A proline sat in a loop just past the end of a helix, and that proline, the helix and a neighbouring strand made up most of our site. The target was a nucleotidyltransferase domain-containing protein from Pseudomonadota, with this sequence: MTDSLTNPMMIDQILQAMPKVWAIYRFGSAGTPFERSDSDLDLAILTPRPANNLARWALAQDLARQLRRDVDLVDLQSASVVLRHQVFHQGQRIYCADRFAAEEFESRALSDYVRLNEARRGILQDIYAWGRIHAG

The binder was a nanobody of 120 residues, numbered sequentially like the target, and it started as: QWQLVESGGGLVQAGGSLRLSCTASGFTVSDANNGWYRQTAGNEREWVALIAPGGATLYADSVKGRFTISRDNAKNTVYLQMNSLKPEDTAVYYCTANIAADDGVGTRYWGQGTPVTVSS

Predicted complex (target, then binder):
Amino acid sequence: MTDSLTNPMMIDQILQAMPKVWAIYRFGSAGTPFERSDSDLDLAILTPRPANNLARWALAQDLARQLRRDVDLVDLQSASVVLRHQVFHQGQRIYCADRFAAEEFESRALSDYVRLNEARRGILQDIYAWGRIHAG
Amino acid sequence: QWQLVESGGGLVQAGGSLRLSCTASGFTVSDANNGWYRQTAGNEREWVALIAPGGATLYADSVKGRFTISRDNAKNTVYLQMNSLKPEDTAVYYCTANIAADDGVGTRYWGQGTPVTVSS
Repeated sequence: MTDSLTNPMMIDQILQAMPKVWAIYRFGSAGTPFERSDSDLDLAILTPRPANNLARWALAQDLARQLRRDVDLVDLQSASVVLRHQVFHQGQRIYCADRFAAEEFESRALSDYVRLNEARRGILQDIYAWGRIHAG
Repeated sequence: QWQLVESGGGLVQAGGSLRLSCTASGFTVSDANNGWYRQTAGNEREWVALIAPGGATLYADSVKGRFTISRDNAKNTVYLQMNSLKPEDTAVYYCTANIAADDGVGTRYWGQGTPVTVSS
């Protein structure tokens, strides 16, 4: 059970397939004291433009084969607001080629999450109000 | 049209130093992820080091602290400074460059290799 947060060969393999990455993140339970050897490895990449989906899928398969565990490789440019927040809240930036771009994206993702929660709160309040009217 | 030419290999005593050079033509090294691999007879190529366009560097655990990768953009050249060399560093060293296409997918170019022998 290797500490994947400092695995330079994994990072090199990602950069070989995706040369223009700004940052790479690891998130989820991997690298924590509770990690099990059969746990999924959750990785995220941040690129200037959305990553090529076929190349990203192929890279995840290659990493899974090499590391002998399931690998999820998230494209942050295409990820939902919730998933972006999960990566940045739970995860660690394990590689950074462009700190300014990464920090700006991280800051925007957190702001977007706050706005999403405010919008969802309003929708849930409307659903509860509508539900109380009709349930009665 | 794209070419990488390594130089600087040779025979050196254990504990010694060598500097490998890799000069690129047809592309600009600062736009690529550049790296070094090495290969011993009968084995697959082993990753050694990488330098990214922004200057970040990565090293294999076996060479960390002893090897330094660097880049001279004016000379379009990547270097591998190898210090405290050990017999197990004996290999053919290959320079590489990964260049992204418009869709972000990488294409890797290889040099021809430069042999390094470290005698005990």

Every structure and outcome here was predicted computationally, and none was tested by experiment. Mutations always refer to the binder. At the start, its framework residues Tyr37 and Trp47 hydrogen-bonded to Asp12 on the target helix, while CDR1 and CDR3 met at our proline, Pro19.

Let's begin with D103G, in CDR3, where the aspartate only grazed target Asn52. The sequence containing D103G was predicted to bind more loosely than the start, our current lead. It could not be placed reliably on the target, and so faint a contact hardly explained the loss.

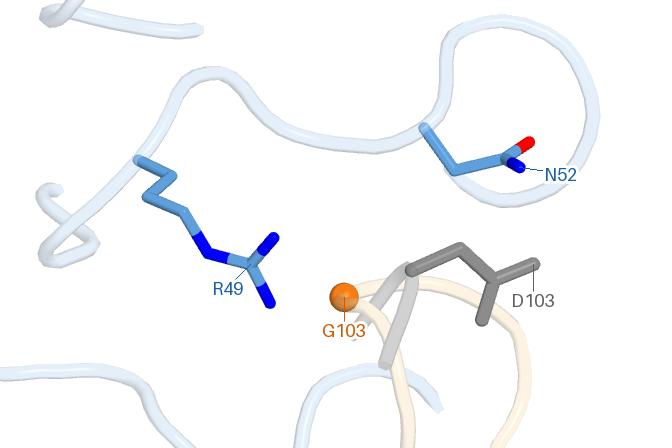
D103G laid onto the earlier design's pose, with the old side chain in gray, the new residue in orange, and target Arg49 and Asn52 in blue. Only one of the repeated predictions is pictured each time, with dashes for its possible hydrogen bonds; the discussion ignores those that don't recur across predictions.

The next design paired L58F in CDR2 with A100V in CDR3. Leu58 had rested against target Ile11, and Ala100 against Pro19 and Lys20. The way I saw it, the pair was a loss for predicted binding. No dependable pose emerged. Either larger side chain might have crowded the interface, but this design couldn't separate them.

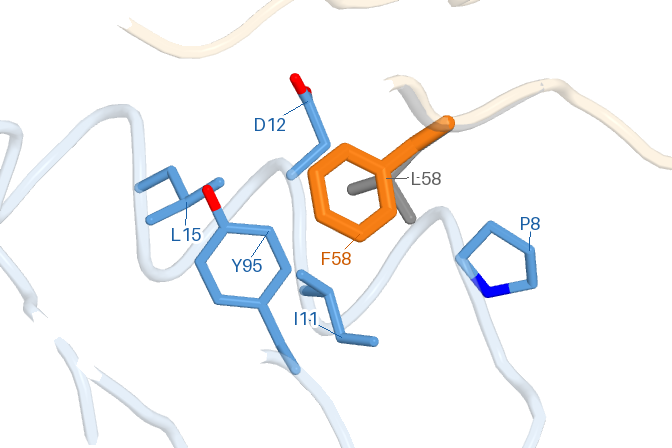
L58F laid onto the earlier design's pose, near target Pro8, Ile11 and Tyr95.

D103H returned to the aspartate that brushed target Asn52. What it did, basically, was reduce modelled binding, again leaving the pose uncertain. Glycine and histidine both removed a negative charge near target Arg49, so perhaps a longer-range attraction mattered.

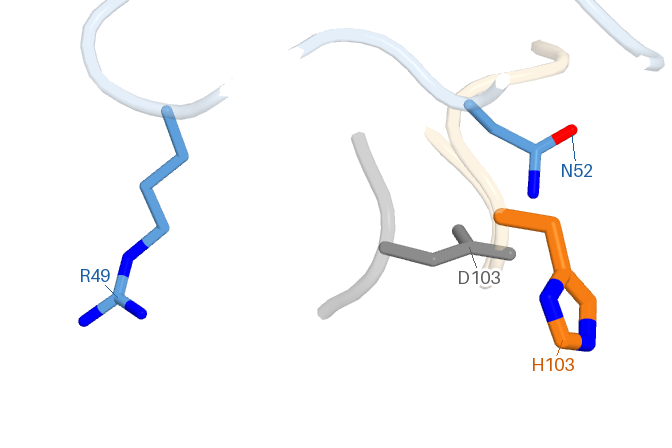
D103H beside target Arg49 and Asn52.

Then came N98T, in CDR3. The asparagine had leaned on target Gln16 and hydrogen-bonded to its backbone. For the N98T variant, computed binding improved, and it became the current lead. Threonine gave up the hydrogen bond but lay against both Gln16 and Pro19. Its short, branched side chain probably fitted the end of the helix more snugly.

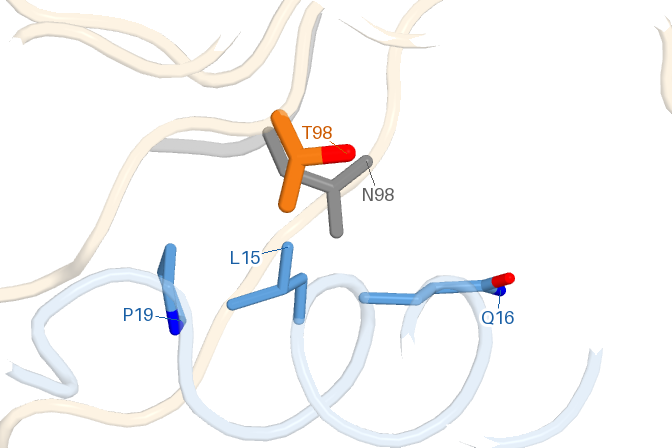
N98T with target Leu15, Gln16 and Pro19.

G106E changed a CDR3 glycine whose backbone hydrogen-bonded to that of target Ala17. As a result of G106E, predicted affinity fell sharply, and no trustworthy pose remained. Where two backbones come that close, there was probably little room for a side chain, let alone a charged one.

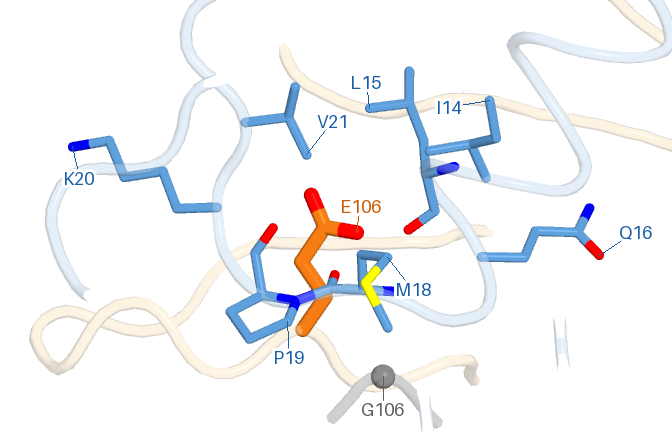
G106E among target Leu15, Gln16, Met18 and Pro19.

Over in CDR2, P53M replaced a proline that had no lasting contact with the target. This variant's expected affinity rose above the current lead's, so the mutation was kept. Methionine reached target Pro19 and Lys20, and binder Leu58 picked up target Pro8. The added contacts may have helped, but so may freeing the loop from a rigid proline.

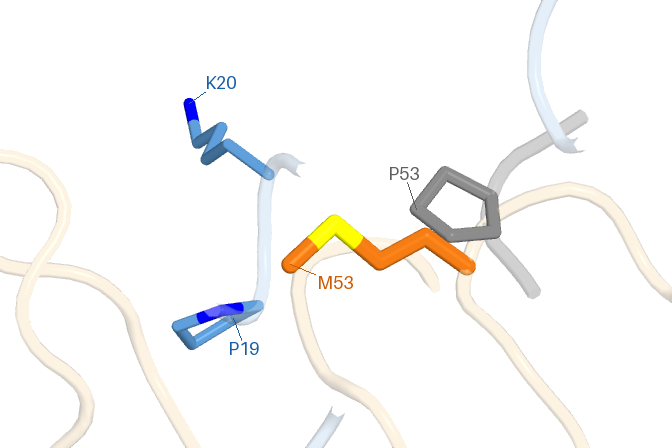
P53M with target Pro19 and Lys20.

R108F put an aromatic ring in place of a CDR3 arginine that lay along target Gln16. The sequence containing R108F was computed to bind more loosely. Phenylalanine still touched Gln16, and binder Tyr37 even gained a hydrogen bond to that residue, so the contacts didn't explain it. Possibly the positive charge had been useful near target Asp12.

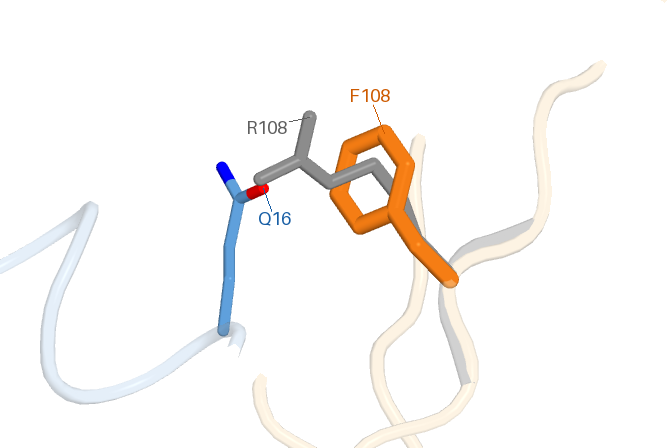
R108F beside target Gln16.

Next was L58F alone, at a leucine now touching target Pro8 and Ile11. As I read the prediction, it was a non-event for binding, and the current lead stayed. The ring kept both contacts and added target Tyr95, to no evident benefit. That cast suspicion on A100V in the earlier pair, although the background had since changed.

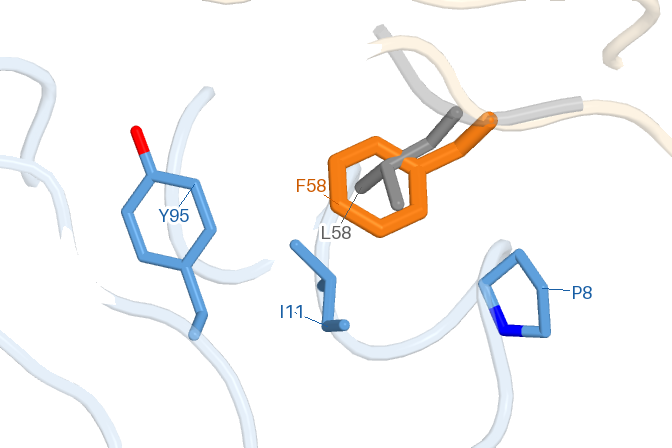
L58F with target Pro8, Ile11 and Tyr95.

D103R and V105I came together in CDR3. Asp103 had skimmed target Arg49 and Asn52, while Val105 sat against Asn52 and Ala55. What the pair did, basically, was weaken predicted binding. Arg103 only brushed Arg49, and Ile105 made just glancing contacts. Charge repulsion or looser packing could have been responsible, though every design that replaced Asp103 had now fared worse.

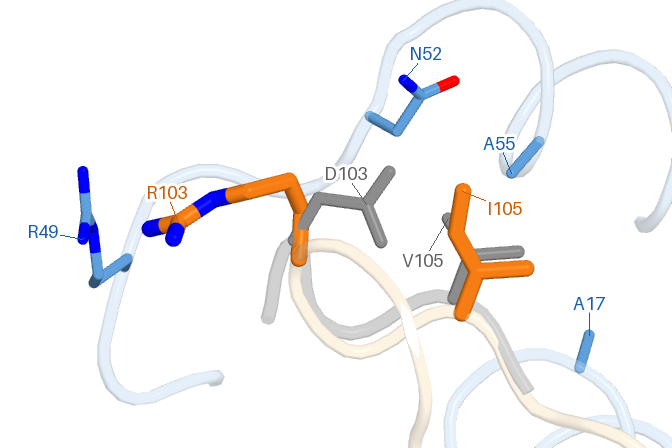
V105I and D103R with target Ala17, Arg49, Asn52 and Ala55.

Another CDR3 design combined T98N with I99V. Thr98 had pressed against target Gln16 and Pro19, and Ile99 scarcely reached Pro19. For this variant, modelled binding deteriorated. Asn98 kept only Gln16, and Val99 remained marginal. Elsewhere, binder Trp47 lost target Met9, and binder Leu58 lost Pro8. This agreed with the earlier preference for threonine, though the valine might have contributed.

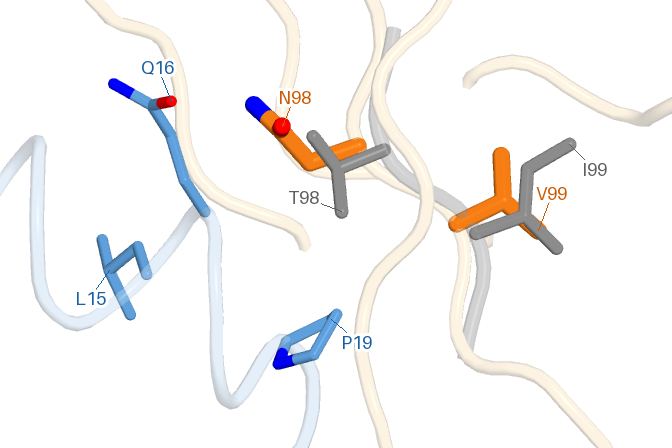
T98N and I99V with target Leu15, Gln16 and Pro19.

T98L put leucine in that same spot against target Gln16 and Pro19. As a result, expected affinity dropped steeply, and the binder had no well-defined placement. With threonine ahead of both asparagine and leucine, I inferred that compact shape mattered here more than hydrophobicity alone.

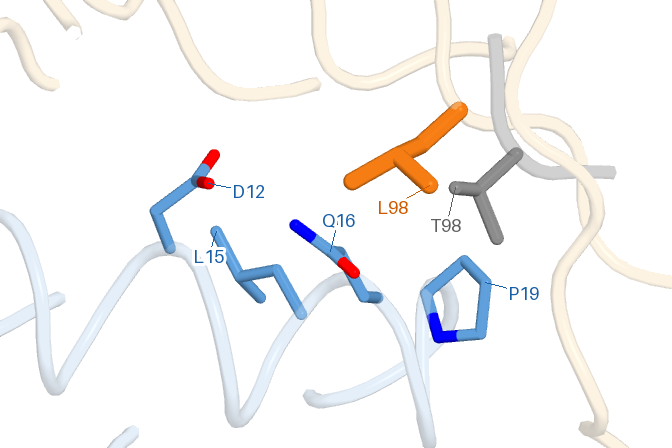
T98L with target Asp12, Leu15, Gln16 and Pro19.

M53I exchanged the CDR2 methionine lying on target Pro19 and Lys20. The variant's predicted affinity stayed about level with the current lead's, and methionine was retained. Isoleucine hardly reached either residue, and binder Leu58 lost target Pro8. So the earlier gain at position 53 may have owed more to removing proline than to those contacts.

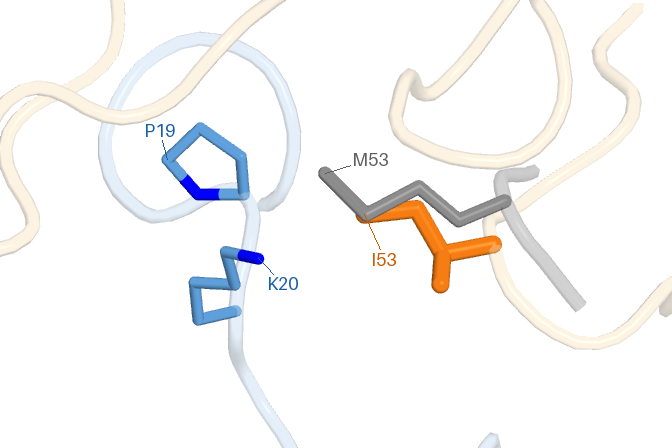
M53I with target Pro19 and Lys20.

Then we had L50Y in CDR2 with G104I in CDR3. Leu50 had lightly touched target Asp12 and Leu15, and Gly104 had skirted Ala17, Met18 and Pro19. The sequence containing both was predicted to bind far more loosely, with no credible pose. Light contact needn't mean spare room, and either bulky replacement could have disturbed the fit.

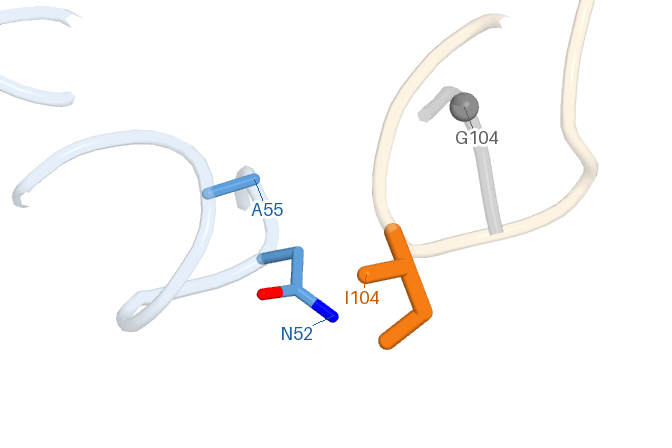
G104I laid onto the earlier design's pose, near target Asn52 and Ala55.

N33H, in CDR1, came with L58F. Asn33 had hydrogen-bonded to the backbone of target Leu15 and Pro19, while Leu58 contacted Pro8 and Ile11. The way I saw it, this was a gain for computed binding, and both mutations entered the current lead. His33 kept the bond to Pro19 and nestled against both Leu15 and Pro19, and Phe58 added target Tyr95. Binder Tyr37 gained a hydrogen bond to target Gln13, and binder Arg108 one to the backbone of Asp12, though binder Met53 slipped off Pro19. Since L58F alone had been neutral, the histidine probably made the difference, by itself or together with the phenylalanine.

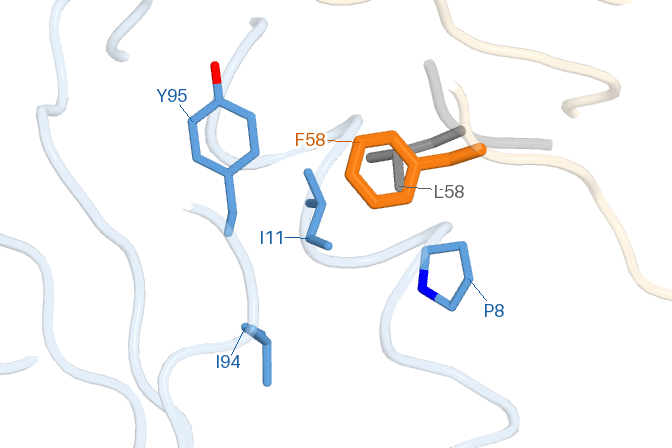
L58F with target Pro8, Ile11, Ile94 and Tyr95.

H33M and R108D changed that histidine, on target Leu15 and Pro19, and the CDR3 arginine, which now hydrogen-bonded to target Asp12 and Gln16 and formed a salt bridge with Asp12. What they did, basically, was cut predicted binding severely, leaving the pose unresolved. Methionine couldn't supply histidine's hydrogen bond, and aspartate would likely repel Asp12, but neither effect was isolated.

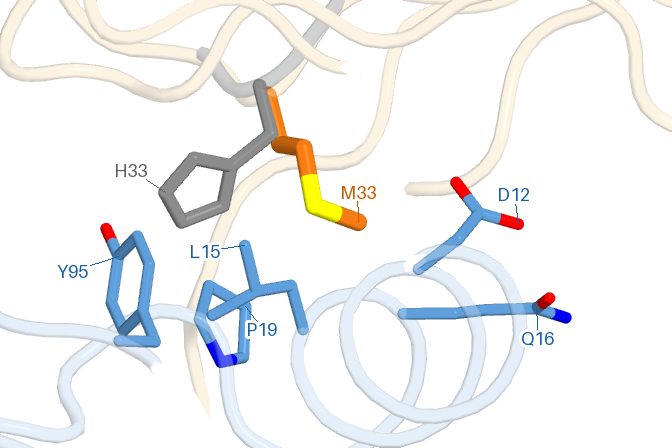
H33M laid onto the earlier design's pose, near target Asp12, Leu15, Gln16 and Pro19.

A52Y enlarged a CDR2 alanine that rested on Tyr95, in the target's strand. For this variant, modelled binding deteriorated badly. The new tyrosine hydrogen-bonded to target Asp12 and touched Leu15 and Tyr95, and binder Met53 and Thr98 gained contacts too. But binder Tyr37 lost its bonds to Asp12 and Gln13, and binder Trp47 lost Pro8. The big ring seemed to have made room for itself at the framework's expense.

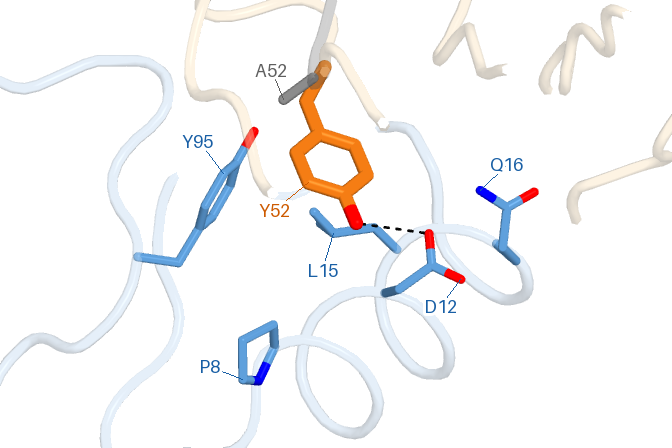
A52Y with target Pro8, Asp12, Leu15, Gln16 and Tyr95.

A101N altered a CDR3 alanine with no consistent target contact. With A101N, expected affinity held, and the current lead was unchanged. Asparagine found no steady partner either, presumably because the position lay outside the interface.

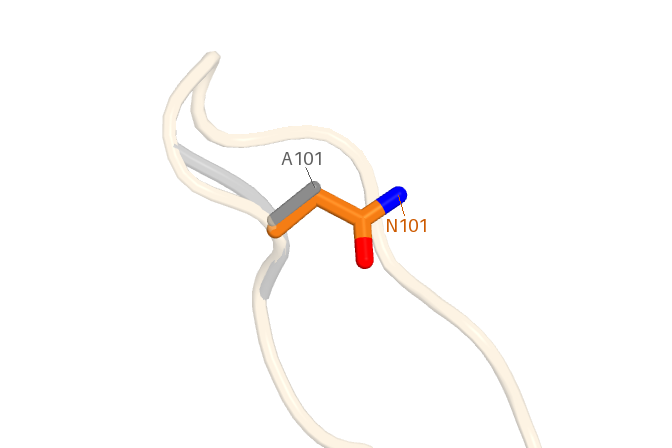
A101N, with no target residue close enough to be drawn.

A52W in CDR2 was combined with V105Y in CDR3. Binder Ala52 had sat on target Tyr95, and Val105 now only grazed Ala17, Pro19 and Ala55. This variant's predicted affinity sank far below the current lead's. Tryptophan spread over target Pro8, Ile11, Leu15 and Tyr95 and hydrogen-bonded to Asp12, while the new tyrosine met target Met18 and Ala55 and bonded to the backbone of Asn52. Meanwhile, binder Tyr37, Trp47 and Phe58 lost their contacts with Gln13, Asp12 and Ile11, respectively. As with A52Y, bulk at position 52 may have displaced its neighbours, though V105Y could have shared the blame.

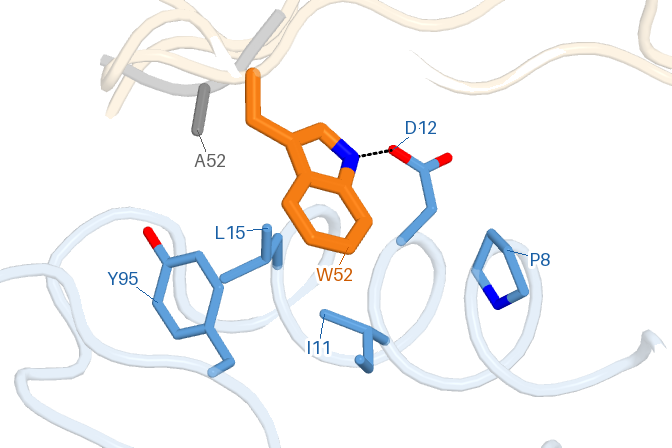
A52W with target Pro8, Ile11, Asp12, Leu15 and Tyr95.

The best design overall therefore carried N33H, P53M, L58F and N98T. It was predicted to bind far better than the start, with a confidently modelled interface, and its sequence was: QWQLVESGGGLVQAGGSLRLSCTASGFTVSDAHNGWYRQTAGNEREWVALIAMGGATFYADSVKGRFTISRDNAKNTVYLQMNSLKPEDTAVYYCTATIAADDGVGTRYWGQGTPVTVSS

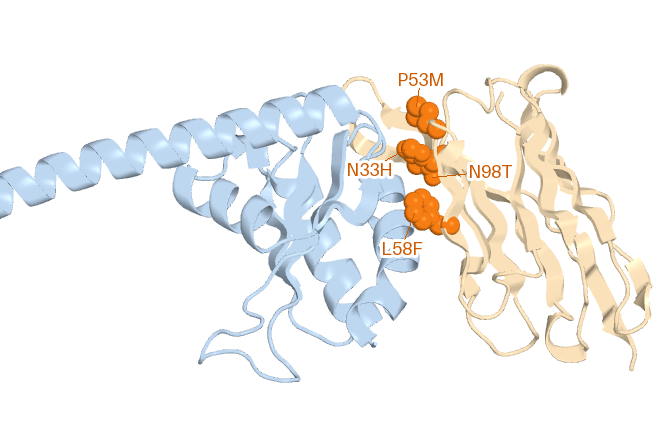
The whole final complex, with the target in pale blue, the binder in pale orange, and side chains that differ from the start as orange spheres.

So what did this target want from a binder? Along its helix, the predictions favored polar partners for Asp12, Gln13 and Gln16, supplied by binder Tyr37 and a positively charged Arg108. Beside them, binder Trp47 covered target Pro8, Met9 and Asp12, and either leucine or phenylalanine at 58 covered Pro8 and Ile11. Around target Pro19, they favored a binder with a hydrogen-bonding histidine at 33, a compact threonine at 98, a small alanine at 100, and glycine at 106 to let the backbones meet. Methionine or isoleucine was preferred to proline at 53, and aspartate was worth keeping at 103.

The things to avoid in the binder were a large ring at 52, leucine at 98, glutamate at 106 and loss of the arginine at 108, along with added bulk at 50 and 104 together. Above all, the predictions favored a close fit that preserved the framework's hold on the helix over extra contacts that disturbed it.